The surface this binder covers is a patch of β-sheet with a helix alongside it, on a BON domain-containing protein from an unclassified Microbacterium. Every structure and binding outcome described here is computed, not measured.

The target sequence is: MDATRRADLDIKEDIADELEWAHDVDPVDVGVFVRDGAVTLSGEVGSEAEKVAAREAVRRVRGVRALVDDLRIRPEPSDPGRAM

The starting design, a 93-residue minibinder, is: SNLEEDEDDVNVVFYGEPKSPKGLATFLKVIVEMAKSVKQAKNIVRSALEYAKENGIKVEGMEDVLDSAKLSEKDLEEVKEEFLKELEKILAQ

A model of the two together, with the target as the first chain:
């Protein structure tokens, strides 16, 4: 095991923990992919504030070499028949 | 339905790990493979070039591929292949 480089699984677990502790982010629809220290966030969050909070969560994780933020803001579901 | 909008900019941030042209190219191969859209792939490469300039890492040829009008007409896998070919040239140096 390379002692100078964090394993991607460790980084992914730390990101999952950070997202869970970020009380203003619901991580259930957030996908986290890590390869060679590059992190991609994909999926949906409920607001711009959640998107910012998710990026901040990743920024706090040691070993992340780059972040690609591909999160989308979920449409408001107040009208389930909006597909007009 | 809501209009599907192209994202204006996918946020791509490099955290200062690659310090050489080969190191950057090796890392970029990983990130480019992860791209989910042409815009994302282009933003990844653009961000890497800005990182290289800020850190004194000299890479050649990648700007020409990024600026090629041909990329605007290619699908995601074709764009990835173009960037990967250029990264292989850097690794061969």
């Amino acid at each position: 095991m390379d002692a100078t480089r964090r394993a991607d699984l460790d980084i992914k677990e730390d990101i999952a923990d950070e997202l869970e502790w970020a009380h203003d982010v619901d991580p259930v629809d957030v996908g986290v992919f890590v390869r060679d220290g590059a992190v991609t966030l994909s999926g949906e969050v409920g607001s711009e504030a959640e998107k910012v909070a998710a990026r901040e969560a990743v920024r706090r994780v040691r070993g992340v070499r780059a972040l690609v933020d591909d999160l989308r803001i979920r449409p408001e579901p107040s009208d389930p028949g909006r597909a007009m | 339905s809501n209009l599907e909008e192209d994202e204006d900019d996918v946020n791509v941030v490099f955290y200062g790990e690659p310090k050489s042209p080969k190191g950057l190219a090796t890392f970029l191969k990983v990130i480019v493979e992860m791209a989910k859209s042409v815009k994302q792939a282009k933003n990844i490469v653009r961000s890497a070039l800005e990182y290289a300039k800020e850190n004194g890492i000299k890479v050649e040829g990648m700007e020409d591929v990024l600026d090629s009008a041909k990329l605007s007409e290619k699908d995601l896998e074709e764009v990835k292949e173009e960037f990967l070919k250029e990264l292989e040239k850097i690794l061969a140096q």

In the starting model, the binder's first strand pairs through backbone hydrogen bonds with the target's Arg65 to Asp69, while two binder helices lean on the sheet. Each step makes replacements in the reference, the best binder so far.

Step 1 changes glutamate 33 to threonine and methionine 34 to isoleucine, in the first helix. Glu33 grazes the target's Arg35, and Met34 lies on its Phe33, Ala38, Val39 and Thr40. Honestly, the prediction looks like a wash, and the reference stays. The mutant cannot be placed reliably on the target, so contacts explain nothing here.

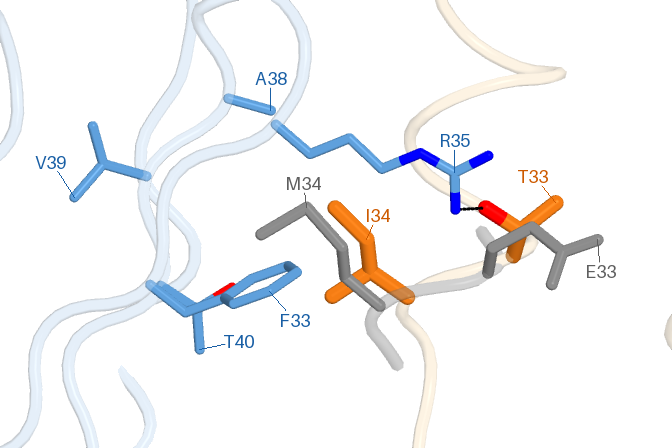
Methionine 34 to isoleucine and glutamate 33 to threonine (old side chains gray, new orange), with target Phe33, Arg35 and Ala38 in blue. Each close-up shows one of several predicted models, with close polar atoms joined by dashes; a bond that most other predictions lack is treated as absent in the text.

Step 2 changes asparagine 11 to tyrosine, lysine 19 to aspartate and phenylalanine 27 to leucine. Strand residue Asn11 makes a backbone bond to the target's Asp69, Lys19 has no lasting contact, and helical Phe27 covers the target's Gly37, Ala38, Arg65 and Ala66. Computed scoring places the mutant above the reference, which it replaces. Tyr11 keeps the bond and rests against the target's Arg55 and Asp69, while Leu27 retains only Arg65 and Ala66. An aromatic ring suits arginine's flat, charged end, a plausible but unisolated source of the gain.

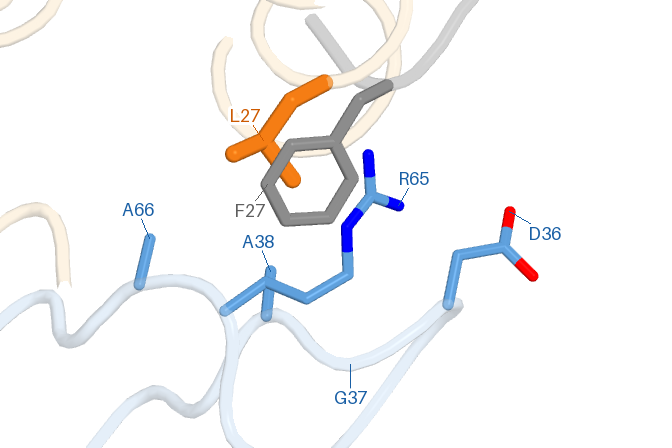
Phenylalanine 27 to leucine, beside target Gly37, Ala38, Arg65 and Ala66.

Step 3 changes valine 13 to isoleucine, a strand position whose backbone bonds to the target's Leu67. The prediction suggests unchanged binding, so the valine stays. Ile13 adds side-chain contact with that leucine, apparently too little to matter.

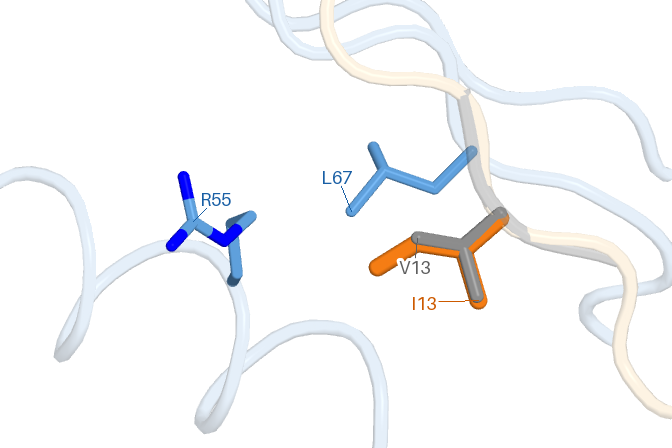
Valine 13 to isoleucine, near target Arg55 and Leu67.

Step 4 changes glutamate 7 to aspartate, tyrosine 15 to threonine and leucine 27 back to phenylalanine. Loop residue Glu7 hydrogen-bonds to the target's Arg72. Tyr15, just past the strand, spans the target's Arg59 and Val64 through Leu67, and Leu27 touches its Arg65 and Ala66. This mutant looks like a predicted setback and is dropped. Its position on the target is uncertain, though threonine may be too short to cover what tyrosine does.

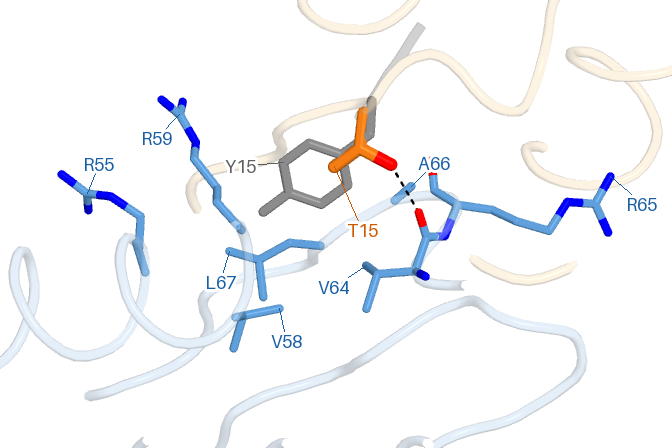
Tyrosine 15 to threonine, among target Arg59, Val64, Arg65 and Leu67.

Step 5 changes glutamate 7 to arginine, phenylalanine 14 to isoleucine and glutamate 17 to leucine. Glu7 bonds to the target's Arg72, strand residue Phe14 rests on its Ala66, and loop residue Glu17 brushes its Arg65. The prediction falls below the reference, which stands. Again no trustworthy arrangement emerges. Trading two acids for a base and a hydrophobe near target arginines may be unfavorable.

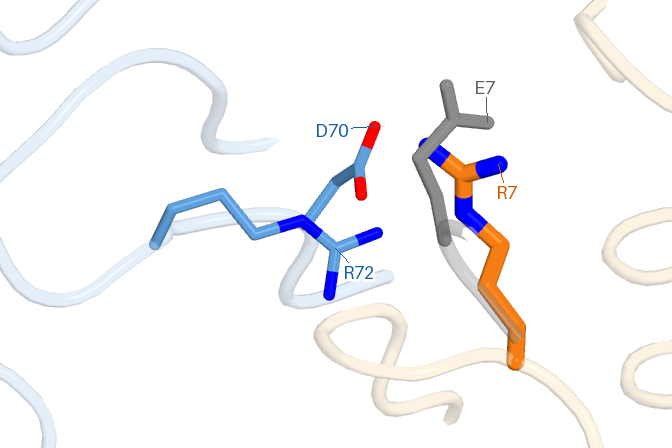
Glutamate 7 to arginine, laid onto the earlier design's pose, near target Asp70 and Arg72.

Step 6 changes asparagine 2 to glutamate, tyrosine 11 to leucine and tyrosine 15 to phenylalanine. Asn2 has no steady partner, Tyr11 meets the target's Arg55 and Asp69, and Tyr15 covers the patch around its Val64. Scoring suggests no change in predicted binding, and nothing is kept. Leu11 still reaches the target's Arg55, and Phe15 adds its Val58. Both positions may need nonpolar bulk more than a hydroxyl.

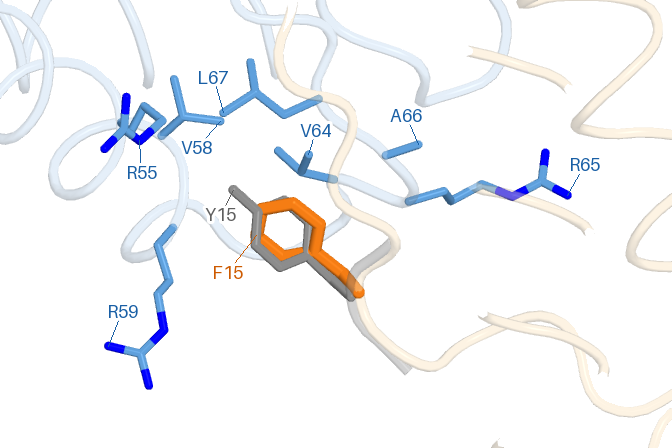
Tyrosine 15 to phenylalanine, among target Val58, Arg59, Val64 and Leu67.

Step 7 changes aspartate 19 to alanine, in a loop position without stable target contact. Honestly, the prediction is a draw, and the aspartate remains. Ala19 finds no partner either, so this side chain probably matters little.

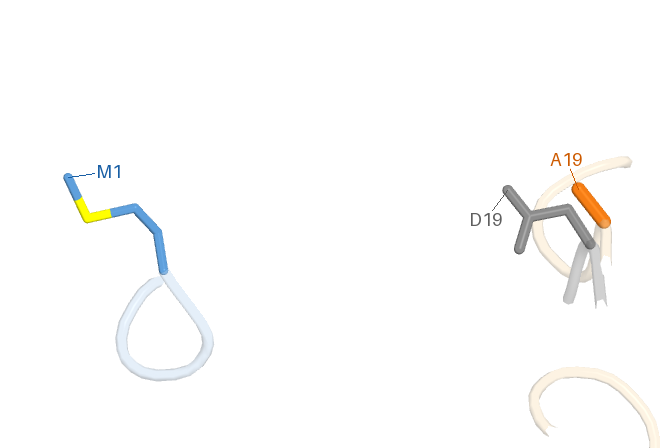
Aspartate 19 to alanine, with target Met1.

Step 8 changes proline 18 to phenylalanine and leucine 27 to methionine. Loop residue Pro18 has no regular contact, and Leu27 sits on the target's Arg65 and Ala66. Computed scoring puts the pair ahead, and both are carried forward. Phe18 now lies against the target's Arg65, Met27 extends to its Ala38, and the binder's Ile31 picks up the target's Val68. The new ring, the longer flexible chain, or both could be responsible.

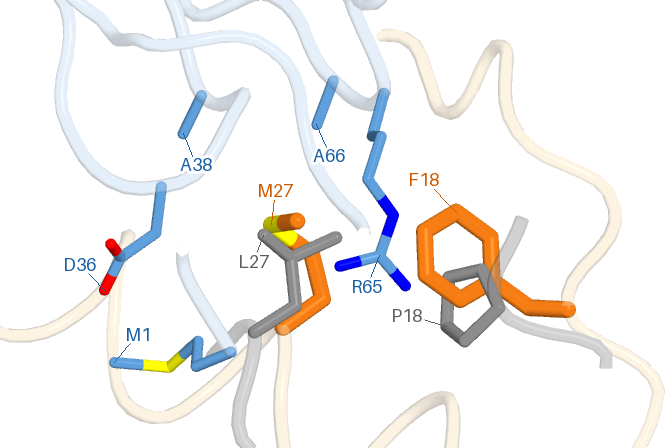
Leucine 27 to methionine and proline 18 to phenylalanine, near target Ala38, Arg65 and Ala66.

Step 9 repeats valine 13 to isoleucine in the new reference, where Val13 still pairs with the backbone of the target's Leu67. Predicted binding again holds level, and valine stays. The same side-chain contact appears, suggesting that either β-branched residue suits this strand.

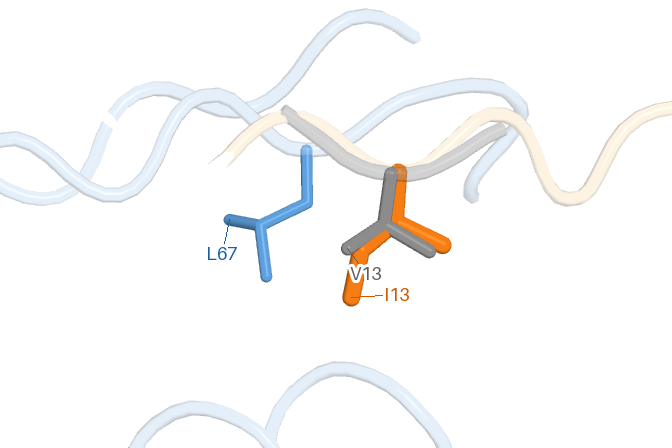
Valine 13 to isoleucine, beside target Leu67.

Step 10 changes valine 30 to isoleucine, glutamate 33 to leucine and lysine 36 to glutamate. Helical Val30 touches the target's Arg35 and Asp36, Glu33 has no steady contact here, and loop residue Lys36 forms a salt bridge with the target's Asp70. In the prediction this looks like a step backward, and it is discarded. Ile30 keeps the same partners, while Leu33 and Glu36 have none. Turning a salt bridge into a meeting of like charges is a likely cost.

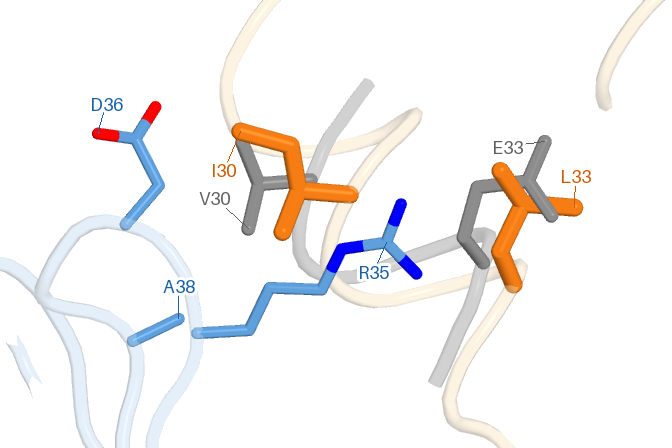
Valine 30 to isoleucine and glutamate 33 to leucine, near target Arg35 and Asp36.

Step 11 changes isoleucine 31 to leucine, where the first helix touches the target's Val68. The prediction places it above the reference, and it takes over. Leu31 settles on the target's Ala38 and Ala66 instead. Elsewhere, the binder's Glu33 gains a salt bridge to the target's Arg35 and the binder's Asp9 bonds to the target's Lys51, although the binder's Val10 loses contacts. Leucine branches farther from the backbone, which probably seats the helix better over the two small alanines.

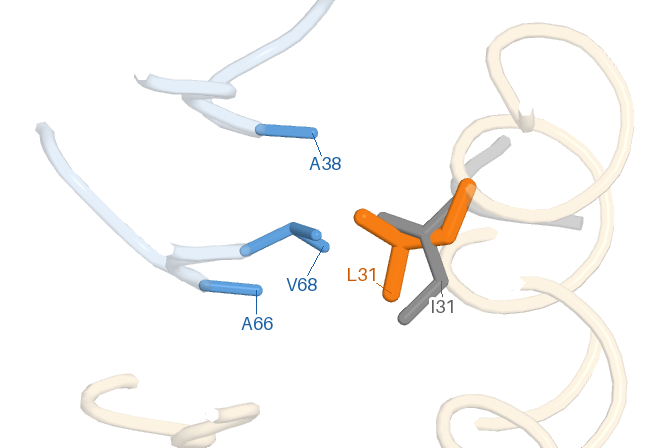
Isoleucine 31 to leucine, with target Ala38, Ala66 and Val68.

Step 12 changes phenylalanine 14 to histidine and isoleucine 44 to phenylalanine. Phe14 rests on the target's Ala66, and Ile44, in the second helix, on its Val68. Scoring suggests poorer predicted binding, so neither is kept. Phe44 retains its partner, but His14 meets the target's Arg59 and bonds to the backbone of its Leu67. The binder's Tyr11 loses the target's Arg55 and Asp69. The strand appears to slip out of register, which may explain the loss.

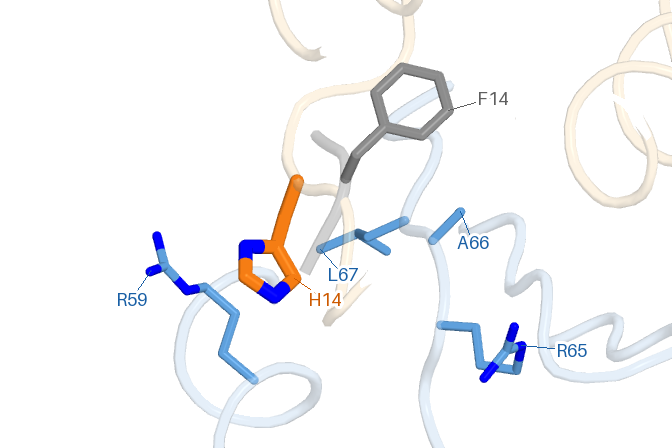
Phenylalanine 14 to histidine, near target Arg59, Ala66 and Leu67.

Step 13 changes glutamine 40 to threonine in the second helix. Gln40 touches the target's Val68 and hydrogen-bonds to its Asp70. Honestly, this looks like a predicted improvement, and it becomes the reference. Thr40 keeps only the hydrogen bond, so added contact is not the explanation. A shorter side chain may give up less freedom in making that bond.

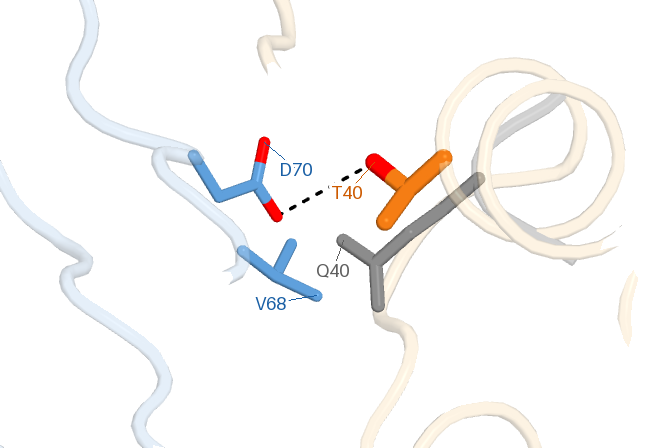
Glutamine 40 to threonine, beside target Val68 and Asp70.

Step 14 restores three starting residues: tyrosine 11 to asparagine, phenylalanine 18 to proline and threonine 40 to glutamine. The outgoing side chains engage the target's Arg55, Arg65 and Asp70, respectively. Computed scoring puts the mutant far below the reference, which stands. The hydrogen bonds survive, but both ring contacts with arginine vanish. Those losses probably add to the cost of giving up threonine.

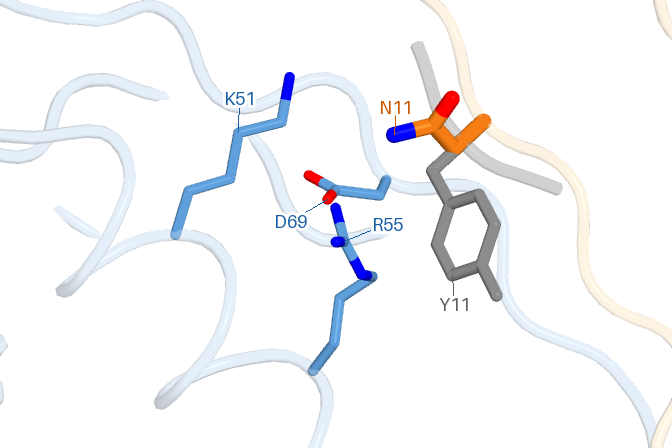
Tyrosine 11 to asparagine, near target Lys51, Arg55 and Asp69.

Step 15 changes valine 10 to leucine, glycine 16 to arginine and valine 30 to isoleucine. In the loops, Val10 skims the target's Val68 to Asp70 and Gly16 has no settled contact, while Val30 touches the target's Arg35. The prediction suggests weaker binding, and the mutant is set aside. Leu10 loses touch, Ile30 adds the target's Asp36, and Arg16 lies against the target's Arg65 with a backbone bond. Adjacent positive charges may offset the new contacts, though Ile30 has now appeared in two poorer variants.

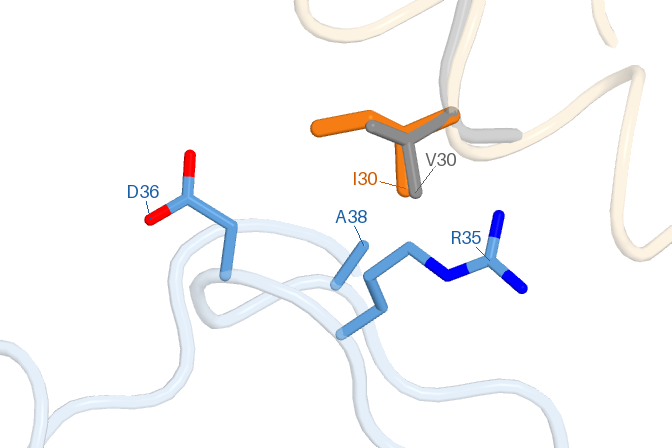
Valine 30 to isoleucine, near target Arg35, Asp36 and Ala38.

Step 16 changes valine 13 to isoleucine, tyrosine 15 to methionine and lysine 36 to methionine. Val13 pairs with the target's Leu67, Tyr15 covers its Arg59, Val64 and Arg65, and Lys36 now only grazes its Ser42. This looks like a predicted gain, and all three are kept. Ile13 and Met15 both press on the target's Leu67, while Met36 remains peripheral. Since Ile13 alone made no difference earlier, a flexible Met15 fitting beside it is an attractive but unproven explanation.

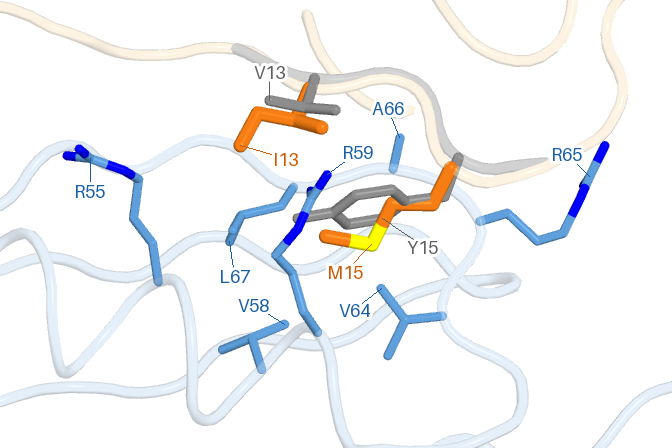
Tyrosine 15 to methionine and valine 13 to isoleucine, among target Arg59, Val64, Arg65 and Leu67.

Step 17 changes aspartate 8 to serine, valine 12 to phenylalanine and phenylalanine 14 to lysine. Loop residue Asp8 lies against the target's Arg72 and bonds to the backbone of its Ile73. On the strand, Val12 sits on the target's Val68, and Phe14 brushes its Arg65 and Ala66. The prediction lands far below the reference, and all are dropped. The new residues make only glancing contacts, and the binder's Met15 loses its backbone bond to the target's Arg65. A lost acid, a bulky ring and a lysine near arginines could each loosen the pairing.

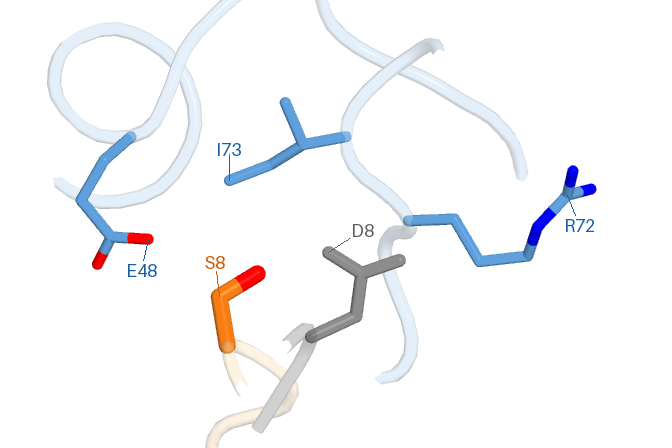
Aspartate 8 to serine, near target Glu48, Arg72 and Ile73.

Step 18 changes aspartate 9 to tyrosine, tyrosine 11 to tryptophan and methionine 27 to tryptophan. Loop residue Asp9 bonds to the target's Lys51, Tyr11 touches its Lys51, Arg55 and Asp69, and Met27 covers its Ala38, Arg65 and Ala66. Scoring suggests much poorer predicted binding, so the reference stays. Tyr9 keeps the bond but lacks the charge, Trp11 loses the target's Lys51, and Trp27 leaves the alanines for the target's Asp36 and Gly37. The large rings may fit these sites badly.

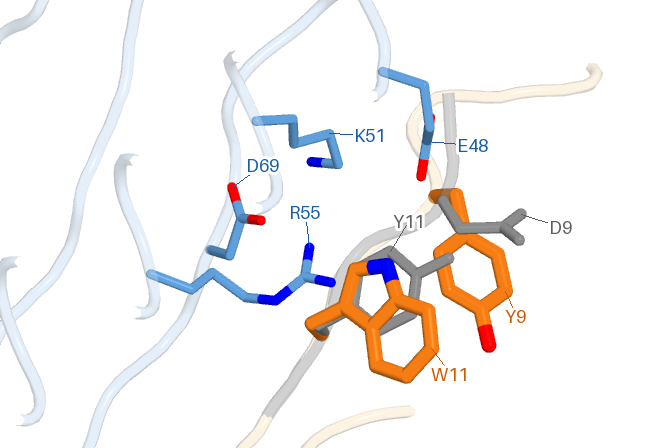
Tyrosine 11 to tryptophan and aspartate 9 to tyrosine, near target Lys51, Arg55 and Asp69.

The best design overall comes from step 16. It is predicted to bind far better than the start, with a confidently modelled interface.

Its sequence is: SNLEEDEDDVYVIFMGEFDSPKGLATMLKVLVEMAMSVKTAKNIVRSALEYAKENGIKVEGMEDVLDSAKLSEKDLEEVKEEFLKELEKILAQ

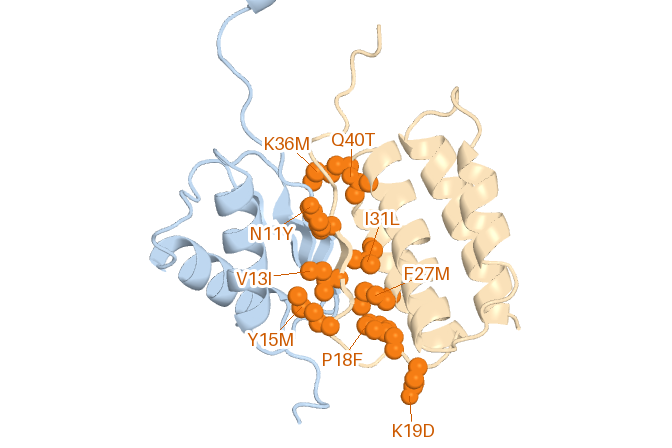
The final complex, target pale blue and binder pale orange, with side chains that differ from the start as orange spheres.

For this target, the predictions favor a binder strand held in register, with backbone bonds from positions 11, 13 and 15 to the target's Asp69, Leu67 and Arg65. They favor tyrosine or perhaps leucine at 11 against the target's Arg55, valine or isoleucine at 13, a sizeable hydrophobe such as methionine at 15, and phenylalanine at 18 against the target's Arg65.

On the helices, they favor methionine at 27 and leucine at 31 over the target's Ala38 and Ala66, and threonine at 40 for its Asp70. The leucine and threonine have the clearest support, since each was tested alone. Around the rim, the preferred model retains binder acids at 8, 9 and 33, near the target's Arg72, Lys51 and Arg35.

The warnings come from combined replacements and are less certain. The predictions disfavor positive charges beside the target's arginines, an acid at binder position 36, a short side chain at 15, loss of phenylalanine at 14, isoleucine at 30, and oversized rings at 11, 12 and 27.